Design review of a minibinder against a bacterial hydrogenase maturation protease

The target is a bacterial hydrogenase maturation protease, from a family that trims the large subunit of nickel-iron hydrogenases.

Target sequence: MLNNVKCLVYGYGNPGRQDDGLGVELALRIENDEYLSKYVDVDYNYQLNIEDALTISEYDLVIFADAALNIDKPYELTKIQPAHTITFTTHELSAESILALCQDLYNKKPESYILAIRGYEWEMGLPMTSKAKCNLDDAYTFLTEFIENHFSRCIAGKGI

Its site centres on a stretch from Asp43 to Thr55 that runs from a strand through a loop into a helix. On one side lie the loop around Phe88 and the helix bearing Leu101, Leu105 and Tyr106; on the other are loops bearing Asn14, Arg17 and Met124. The binder has 72 residues and meets the site with two helices.

Starting binder sequence: RVEELIEKFLESMAKSVEPFLEDVERIGPNLSEEEIEKMFEDFIEKTFKRIDRFVKLIMPAIEKELRRELQQ

Modelled complex:
């Protein structure tokens, strides 16, 4: 039923620094979810990498999950577009630049989003904060529904 | 070009080492020697998977560049 829509959730960040692990933990929860893991692939790394452009080219829907310090909500989902110019001179690869590289190399543009999850503390060697865990729970519930709704629209032939 | 992609890949590989060691420091005191060894094995396995993906990404670009040079 949902086998024609390929979805990737890509979490990134440093779990060794408290709430910076939010994106990675989201991906791990999906990987361990008995139902979602059958329909949603996951990947996770400390940061976005050049080779991710190949990875995302294999998917129809891509959710990049990351921790954010300066958002007002527990989480925010933002649809993204490729950057106009691919820049390889920055030290930070953005999700938009990976999508742009995917378009340049493979002529593909997966429907892509950033799921930003609010974090609070970034100290080395300390656990994720309780507030961030709550935000992660909220984001997980939201993302599950979002993905299921996306698959339902595609099956009905009215894909977005 | 190809050279810039290779430089960025190598830079990102080097950048992964510190976060990995920080992750080991965070949870390692609560783990057995076997569990810590598994963490290192998983990091190495992931590293090889990243190299494989990068090679698959870069090889078509290299071939295209070489083809242009031979035609000139």
């Amino acid at each position: 039923m949902l086998n024609n829509v390929k979805c990737l959730v890509y979490g990134y960040g440093n779990p060794g620094r408290q709430d910076d692990g939010l994106g990675v933990e989201l991906a791990l929860r999906i990987e361990n979810d008995e139902y979602l893991s059958k329909y949603v692939d996951v990947d996770y790394n400390y940061q976005l990498n050049i080779e991710d452009a190949l990875t995302i080219s294999e998917y129809d829907l891509v959710i990049f999950a990351d921790a954010a310090l300066n958002i007002d909500k527990p989480y925010e989902l933002t649809k993204i577009q490729p950057a106009h110019t691919i820049t390889f001179t920055t030290h930070e690869l953005s999700a938009e630049s990976i999508l742009a590289l995917c378009q340049d190399l493979y002529n593909k543009k997966p429907e892509s989003y950033i799921l930003a999850i609010r974090g609070y503390e970034w100290e080395m060697g300390l656990p994720m904060t309780s507030k961030a865990k709550c935000n992660l729970d909220d984001a997980y519930t939201f993302l599950t529904e979002f993905i299921e709704n996306h698959f339902s629209r595609c099956i009905a032939g009215k894909g977005i | 070009r190809v050279e810039e992609l290779i430089e960025k890949f190598l830079e990102s590989m080097a950048k992964s080492v510190e976060p990995f060691l920080e992750d080991v420091e965070r949870i390692g005191p609560n783990l057995s020697e076997e569990e810590i060894e598994k963490m290192f094995e998983d990091f190495i396995e992931k590293t090889f998977k990243r190299i494989d993906r990068f090679v698959k990404l870069i090889m078509p670009a290299i071939e295209k560049e070489l083809r242009r040079e031979l035609q000139q």

All structures and binding outcomes here come from a structure prediction model; none is measured in an assay. Each design is built from and compared with the parent, meaning the best design so far.

The first swap, S12T in the binder's first helix, is expected to strengthen the complex. Thr12 keeps the serine's backbone hydrogen bond to target Gln47 and adds a bond to target Asn49, while binder Lys8 gains contact with target Leu93. A small hydroxyl side chain suits this polar loop, and the added contacts may account for the gain. This design becomes the parent.

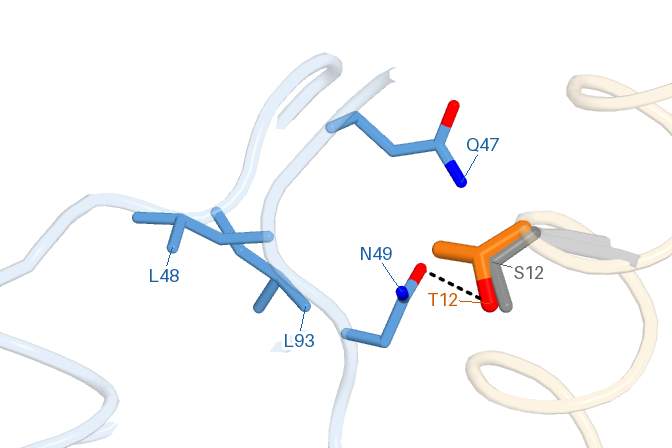
S12T beside target Gln47, Asn49 and Leu93, with the old side chain gray, the new one orange and target residues blue. Here and below, any dashes link polar atoms that lie close in one sampled model; the discussion ignores those that don't recur across predictions.

For L5I, also in the first helix, the predicted outcome is a loss. Leu5 reaches target Ile50, Phe88 and Leu101, whereas Ile5 touches only Ile50, and binder Leu57 loses its own contact with that residue. Isoleucine is just as hydrophobic but branches nearer the backbone, which probably keeps it from spanning the patch.

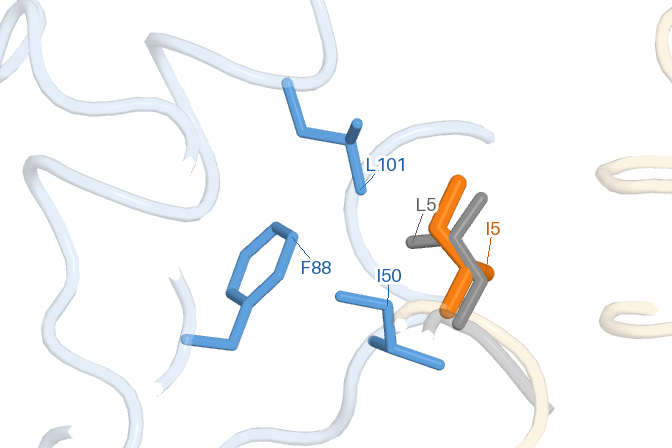
L5I with target Ile50, Phe88 and Leu101.

Together, R1F, R26K and R53N seem to hurt predicted binding. At the binder's tip, Arg1 only grazes target Phe88, while Phe1 settles against Leu101 and Leu105; binder Leu5, however, loses Phe88. Position 26 shifts from target Gly125 to Met124, and position 53 gives up a salt bridge to target Glu58. The loss cannot be assigned to one swap.

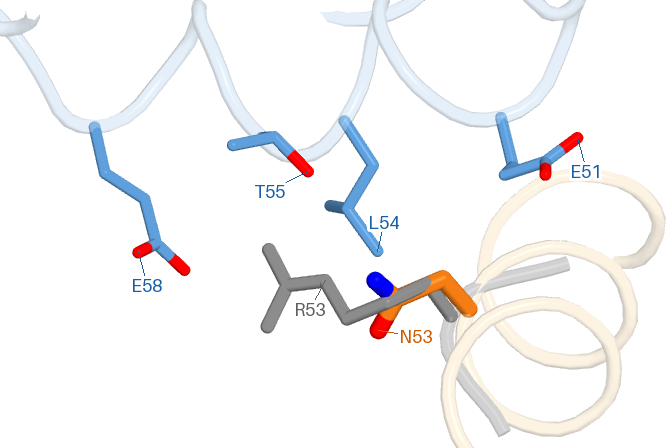
R53N, one of this design's swaps, with target Glu51, Leu54 and Glu58.

R53N alone, in the second helix, is expected to leave the complex about as stable as the parent's. Asn53 still lies against target Glu51 and Leu54 without the bridge to Glu58, and binder Lys56 takes over from Leu57 in touching Leu54. The bridge appears dispensable, which points to the other swaps, or the combination, for the previous loss. The parent keeps Arg53.

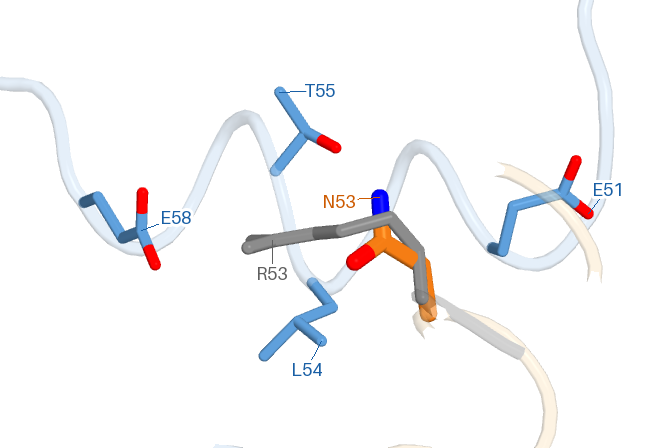
R53N alone, with target Glu51, Leu54 and Glu58.

With L57E, the computed result is a loss. Leu57, in the second helix, covers target Ile50, Glu51, Leu54 and Leu105; Glu57 retains only Leu54. Some contacts form elsewhere, but the binder also loses Thr12's bond to target Asn49 and Lys46's salt bridge to target Asp43. A carboxylate probably sits poorly among hydrophobic side chains and next to another acid.

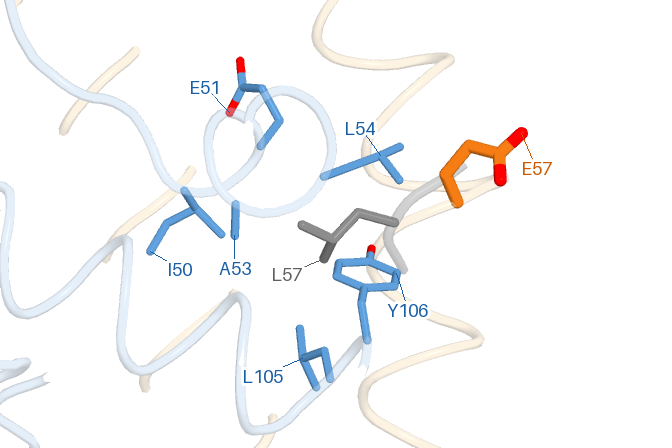
L57E with target Ile50, Glu51, Leu54 and Leu105.

The combination of K8L, K46N and F54N seems to hurt binding badly in the model, which can no longer place the binder reliably. In the parent, Lys8 lies along target Ile50, Phe88 and Leu93 and bonds to the Thr90 backbone. Lys46 pairs with target Asp43 and bonds to the Tyr44 backbone, and Phe54 rests on target Ile50. Removing two charges and an aromatic ring at once may be too much, but there are no trustworthy new contacts to inspect.

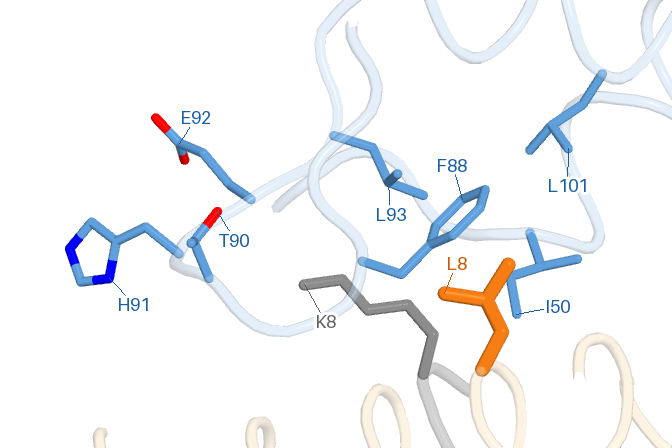
K8L with target Ile50, Phe88, Thr90 and Leu93.

R26V, K46M and L57V together are expected to weaken the complex greatly. Val26 still meets target Gly125. Met46, lacking lysine's amino group, loses the links to target Asp43 and Tyr44 and only brushes Asn45. The shorter Val57 keeps target Glu51 but loses Ile50, Leu54 and Leu105. Either change in the second helix could plausibly be costly.

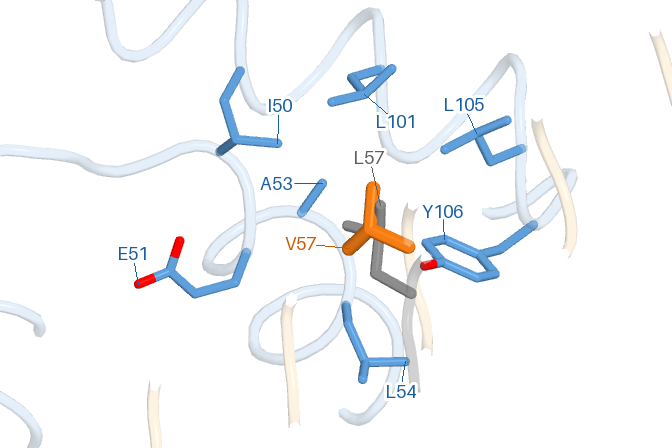
L57V with target Ile50, Glu51, Leu54 and Leu105.

For E4F, K8V and S16Y, all in the first helix, the predicted outcome is a large loss. Phe4 lies against target Ile86 and Phe88, where Glu4 hardly touched. Val8 keeps the lysine's hydrophobic contacts but not its bond to target Thr90. Tyr16 replaces a serine bonded to target Gln47, spreads over Asn45 to Asn49, and bonds to Gln47 and Asn49. Meanwhile binder Thr12 loses its bonds to that same pair, and Leu5 loses target Phe88. The bulky rings may be displacing their neighbours from better interactions.

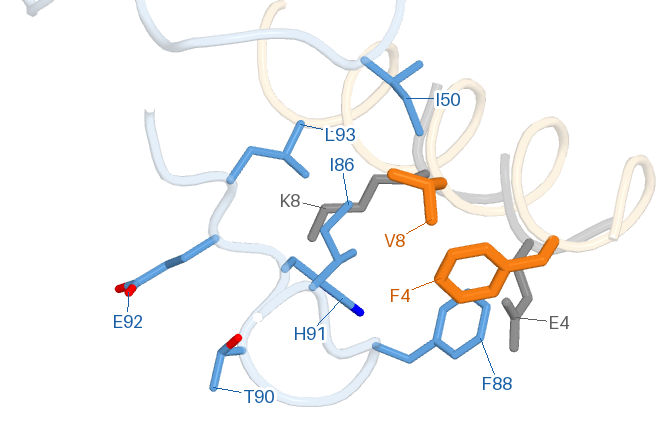
K8V and E4F with target Ile50, Ile86, Phe88 and Thr90.

F9Y, in the first helix, seems to hurt modelled binding. Tyr9 rests against target Glu51 as Phe9 does, but binder Thr12 loses its bond to target Asn49. The added hydroxyl finds no hydrogen bond with the target and may nudge the helix out of place.

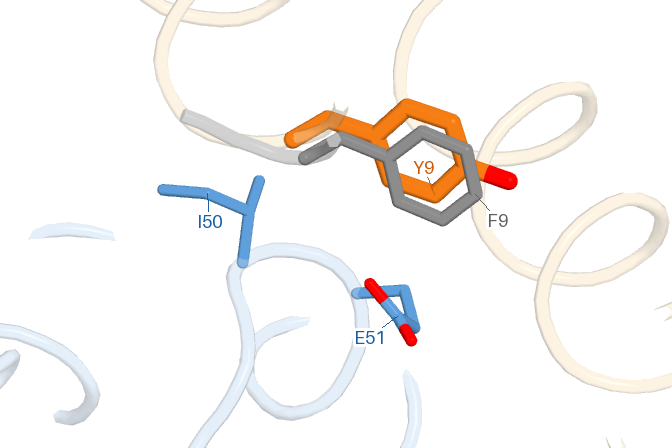
F9Y with target Ile50 and Glu51.

F54L, in the second helix, is expected to weaken the complex. Phe54 sits against target Ile50, while Leu54 only skims Ile50 and Glu51. Binder Leu57 also slips off Ile50, though Lys56 reaches target Leu54. The smaller side chain probably leaves this hydrophobic junction underfilled.

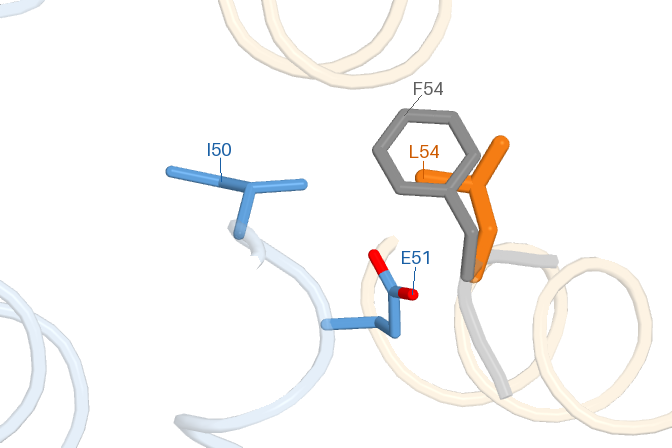
F54L with target Ile50 and Glu51.

The predicted result for E22Q is a wash. Further along the first helix, Gln22 trades the glutamate's salt bridge with target Arg17 for a hydrogen bond to Asn14 and stays against Met124. One polar interaction appears to stand in for the other, and the parent keeps Glu22.

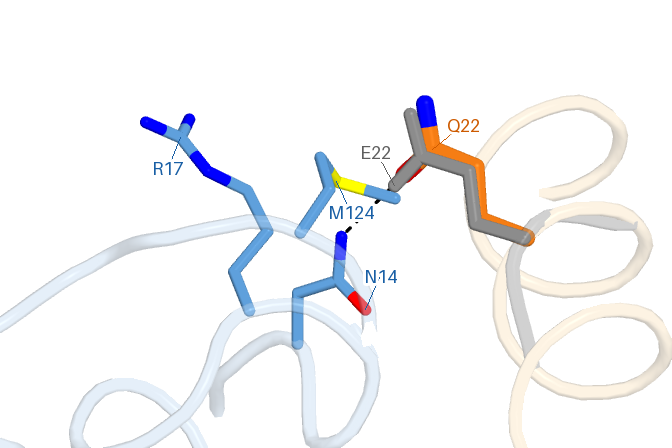
E22Q with target Asn14, Arg17 and Met124.

As a set, E4V, R26N and R50H seem to hurt predicted binding. Val4 picks up target Ile86, Thr87 and Phe88, but binder Leu5 again loses Phe88. Asn26 leaves target Gly125 and finds no lasting partner. Arg50 bonds to target Asn49 and forms a salt bridge with Glu51; the shorter, mostly neutral His50 instead hydrogen-bonds to Asn45 and Glu51. The missing charge pair is one possible cause among several.

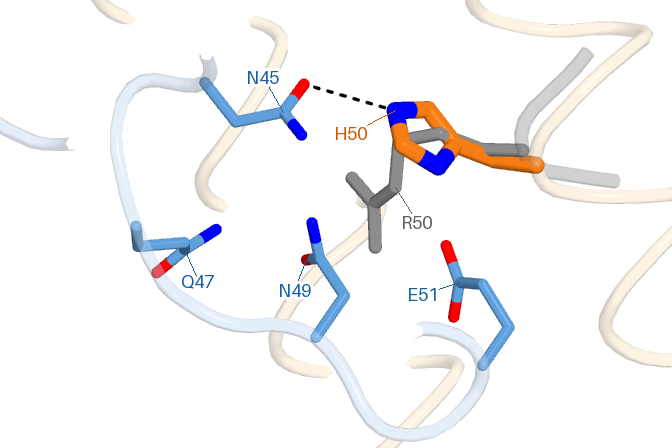
R50H with target Asn45, Asn49 and Glu51.

F9L is expected to weaken the complex sharply. Leu9 scarcely reaches target Glu51, which the phenyl ring rests against, and no other contact changes. That hardly explains so large a loss, although the ring may also support the binder's own fold. With the tyrosine result, this suggests a close fit for phenylalanine.

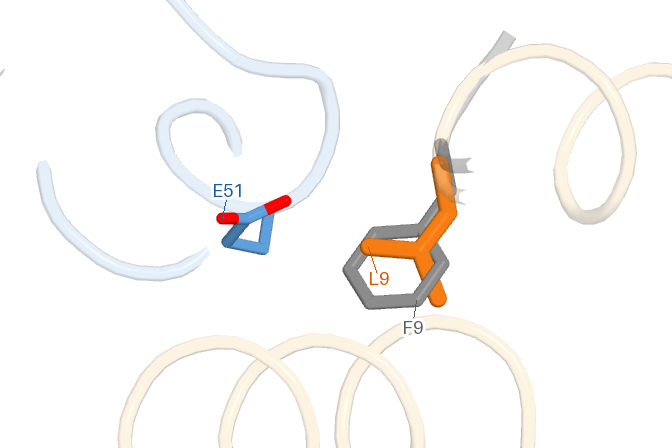
F9L with target Glu51.

For F54V, the computed outcome is a large loss. Val54 touches target Glu51 in place of Ile50; binder Thr12 loses target Asn49, and binder Leu57 loses target Leu54. Valine is smaller than leucine and less favorable in a helix, so the deeper loss fits a need for bulk here.

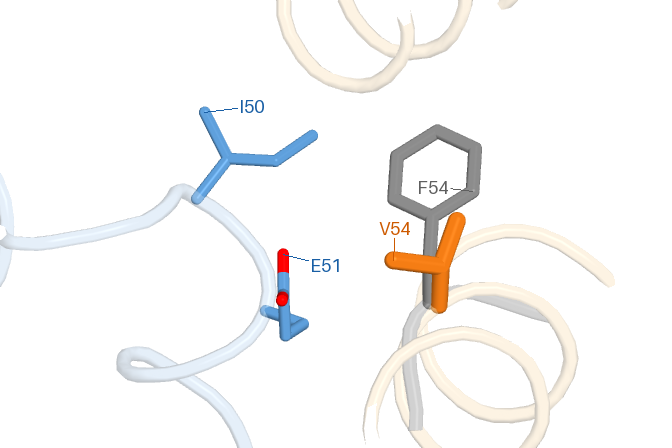
F54V with target Ile50 and Glu51.

Combining F9Y, E22L and E25A seems to hurt binding in the model. Tyr9 stays against target Glu51. Leu22 touches target Arg17 and Met124 but cannot form the salt bridge, and position 25 has no lasting target contact before or after. New contacts from binder Arg26 to the target's Pro15 backbone and from binder Phe43 to target Tyr46 do not compensate. Since F9Y is unfavorable alone, the other swaps need not be at fault.

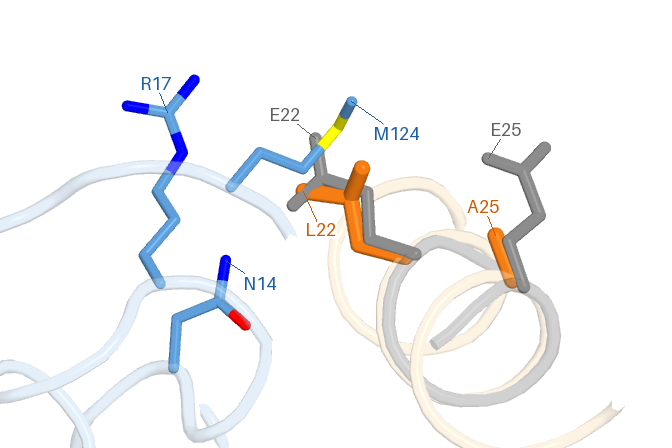
E22L and E25A with target Asn14, Arg17 and Met124.

E25Q, R50E and L57K together are expected to weaken the complex severely, and the model finds no dependable binding position. Glu25 has no lasting target contact to lose. Replacing Arg50, however, turns the partner of target Glu51 into a like charge, and Lys57 brings a charge to the patch around target Leu54 and Leu105. Both are plausible causes, inferred from the parent's contacts.

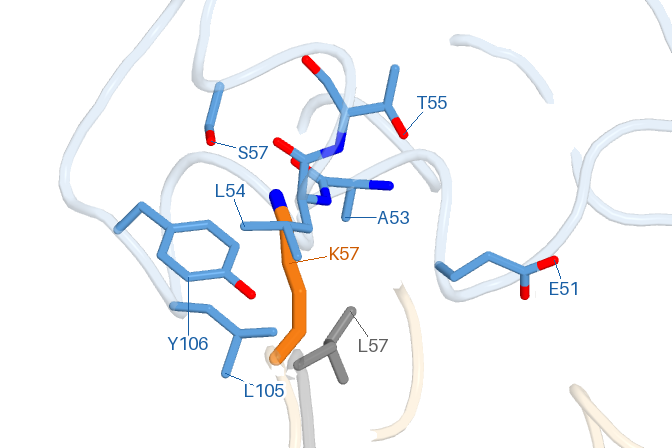
L57K, with the variant laid onto the parent's pose, near target Glu51, Leu54 and Leu105.

For P19T, in the first helix, the predicted outcome is a gain. Thr19 lies against target Tyr46 just as Pro19 does, and binder Glu22 loses contact with target Met124, so the contacts do not explain the improvement. Replacing proline restores a backbone NH and may let the helix settle better. This design becomes the parent, carrying S12T and P19T.

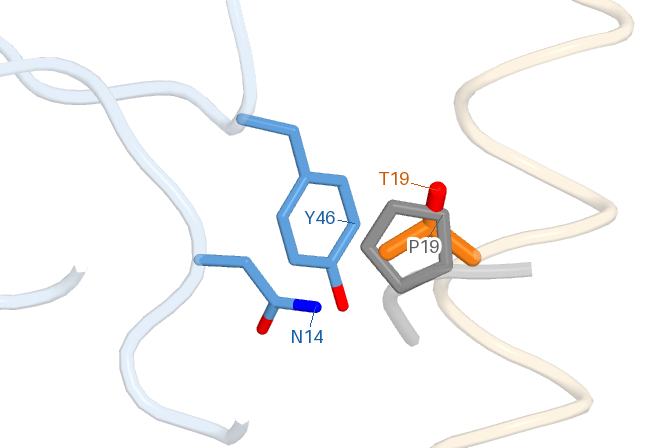
P19T with target Asn14 and Tyr46.

The reversal T12S seems neutral for predicted binding. In this background, Ser12 makes the same bonds to target Gln47 and Asn49 as Thr12, and binder Asp23 gains a bond to target Asn14. This suggests that reaching Asn49 matters more than threonine's methyl group. The parent keeps Thr12.

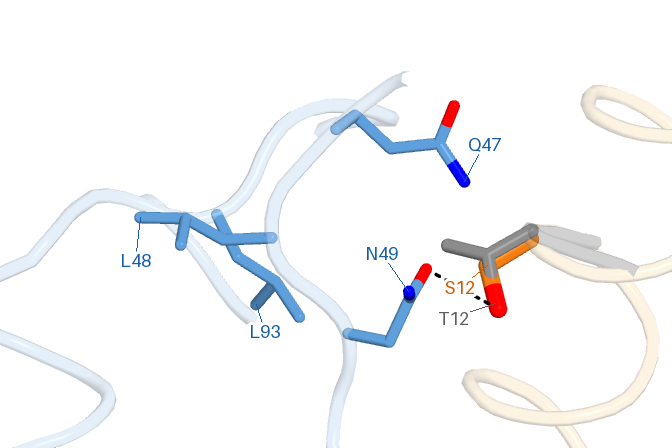
T12S with target Gln47 and Asn49.

K8S, D23N and P60V together are expected to strengthen the complex. Ser8 stays against target Ile50 but gives up Leu93 and the bond Lys8 makes in this parent to the His91 backbone. Position 23 moves its hydrogen bond from target Tyr46 to Asn14. In the second helix, Pro60 has no lasting target contact, whereas Val60 meets Leu105 and Tyr106. Binder Glu22 regains target Arg17 and Met124, and binder Ile27 reaches target Gly16, though binder Leu57 loses target Ile50. Extra hydrophobic cover and the removal of another helical proline could both help, but no swap is tested alone. All three are kept.

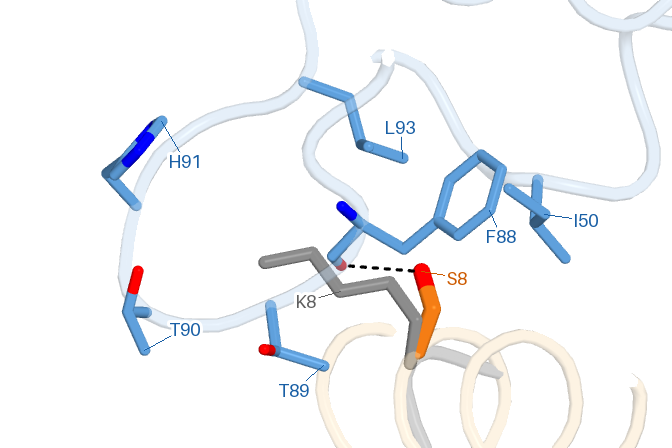
K8S with target Ile50, His91 and Leu93.

That design is the best overall. It carries K8S, S12T, P19T, D23N and P60V, has a confidently modelled interface, and is predicted to bind far better than the start.

Final binder sequence: RVEELIESFLETMAKSVETFLENVERIGPNLSEEEIEKMFEDFIEKTFKRIDRFVKLIMVAIEKELRRELQQ

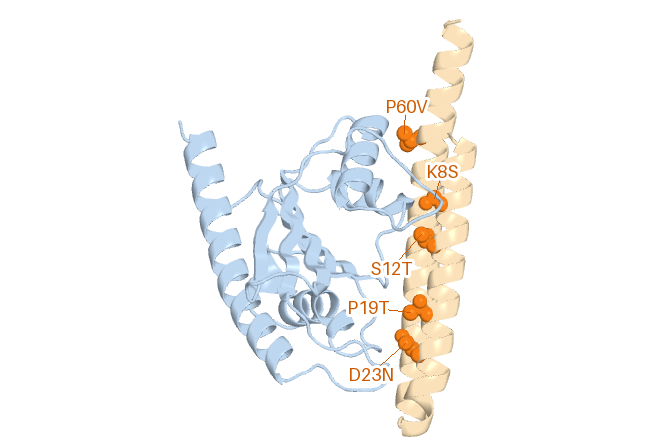
The whole final complex, with the target pale blue, the binder pale orange and side chains that differ from the start as orange spheres.

For this target, the predictions favor a well-filled hydrophobic centre. The best-supported binder positions are Leu5 against target Ile50, Phe88 and Leu101, Phe9 against Glu51, Phe54 against Ile50, and Leu57 against Glu51 and Leu105. Shape appears to matter as much as hydrophobicity: isoleucine at 5, tyrosine or leucine at 9, and smaller side chains at 54 are all disfavored, as is an acid at 57.

Around that centre, they favor threonine or serine at binder position 12 to reach target Asn49, and threonine over proline at 19 beside target Tyr46. Binder Ser8, Asn23 and Val60 are supported as a group. Binder Lys46 and Arg50, paired with target Asp43 and Glu51, are worth keeping, as is the small Ser16 beside target Gln47, although these were changed only in combinations. Binder positions 22 and 53 tolerate a neutral amide in place of a charge. Added hydrophobic side chains at binder positions 1 and 4 call for caution, since each design carrying one loses the contact between binder Leu5 and target Phe88 and is predicted to bind less well.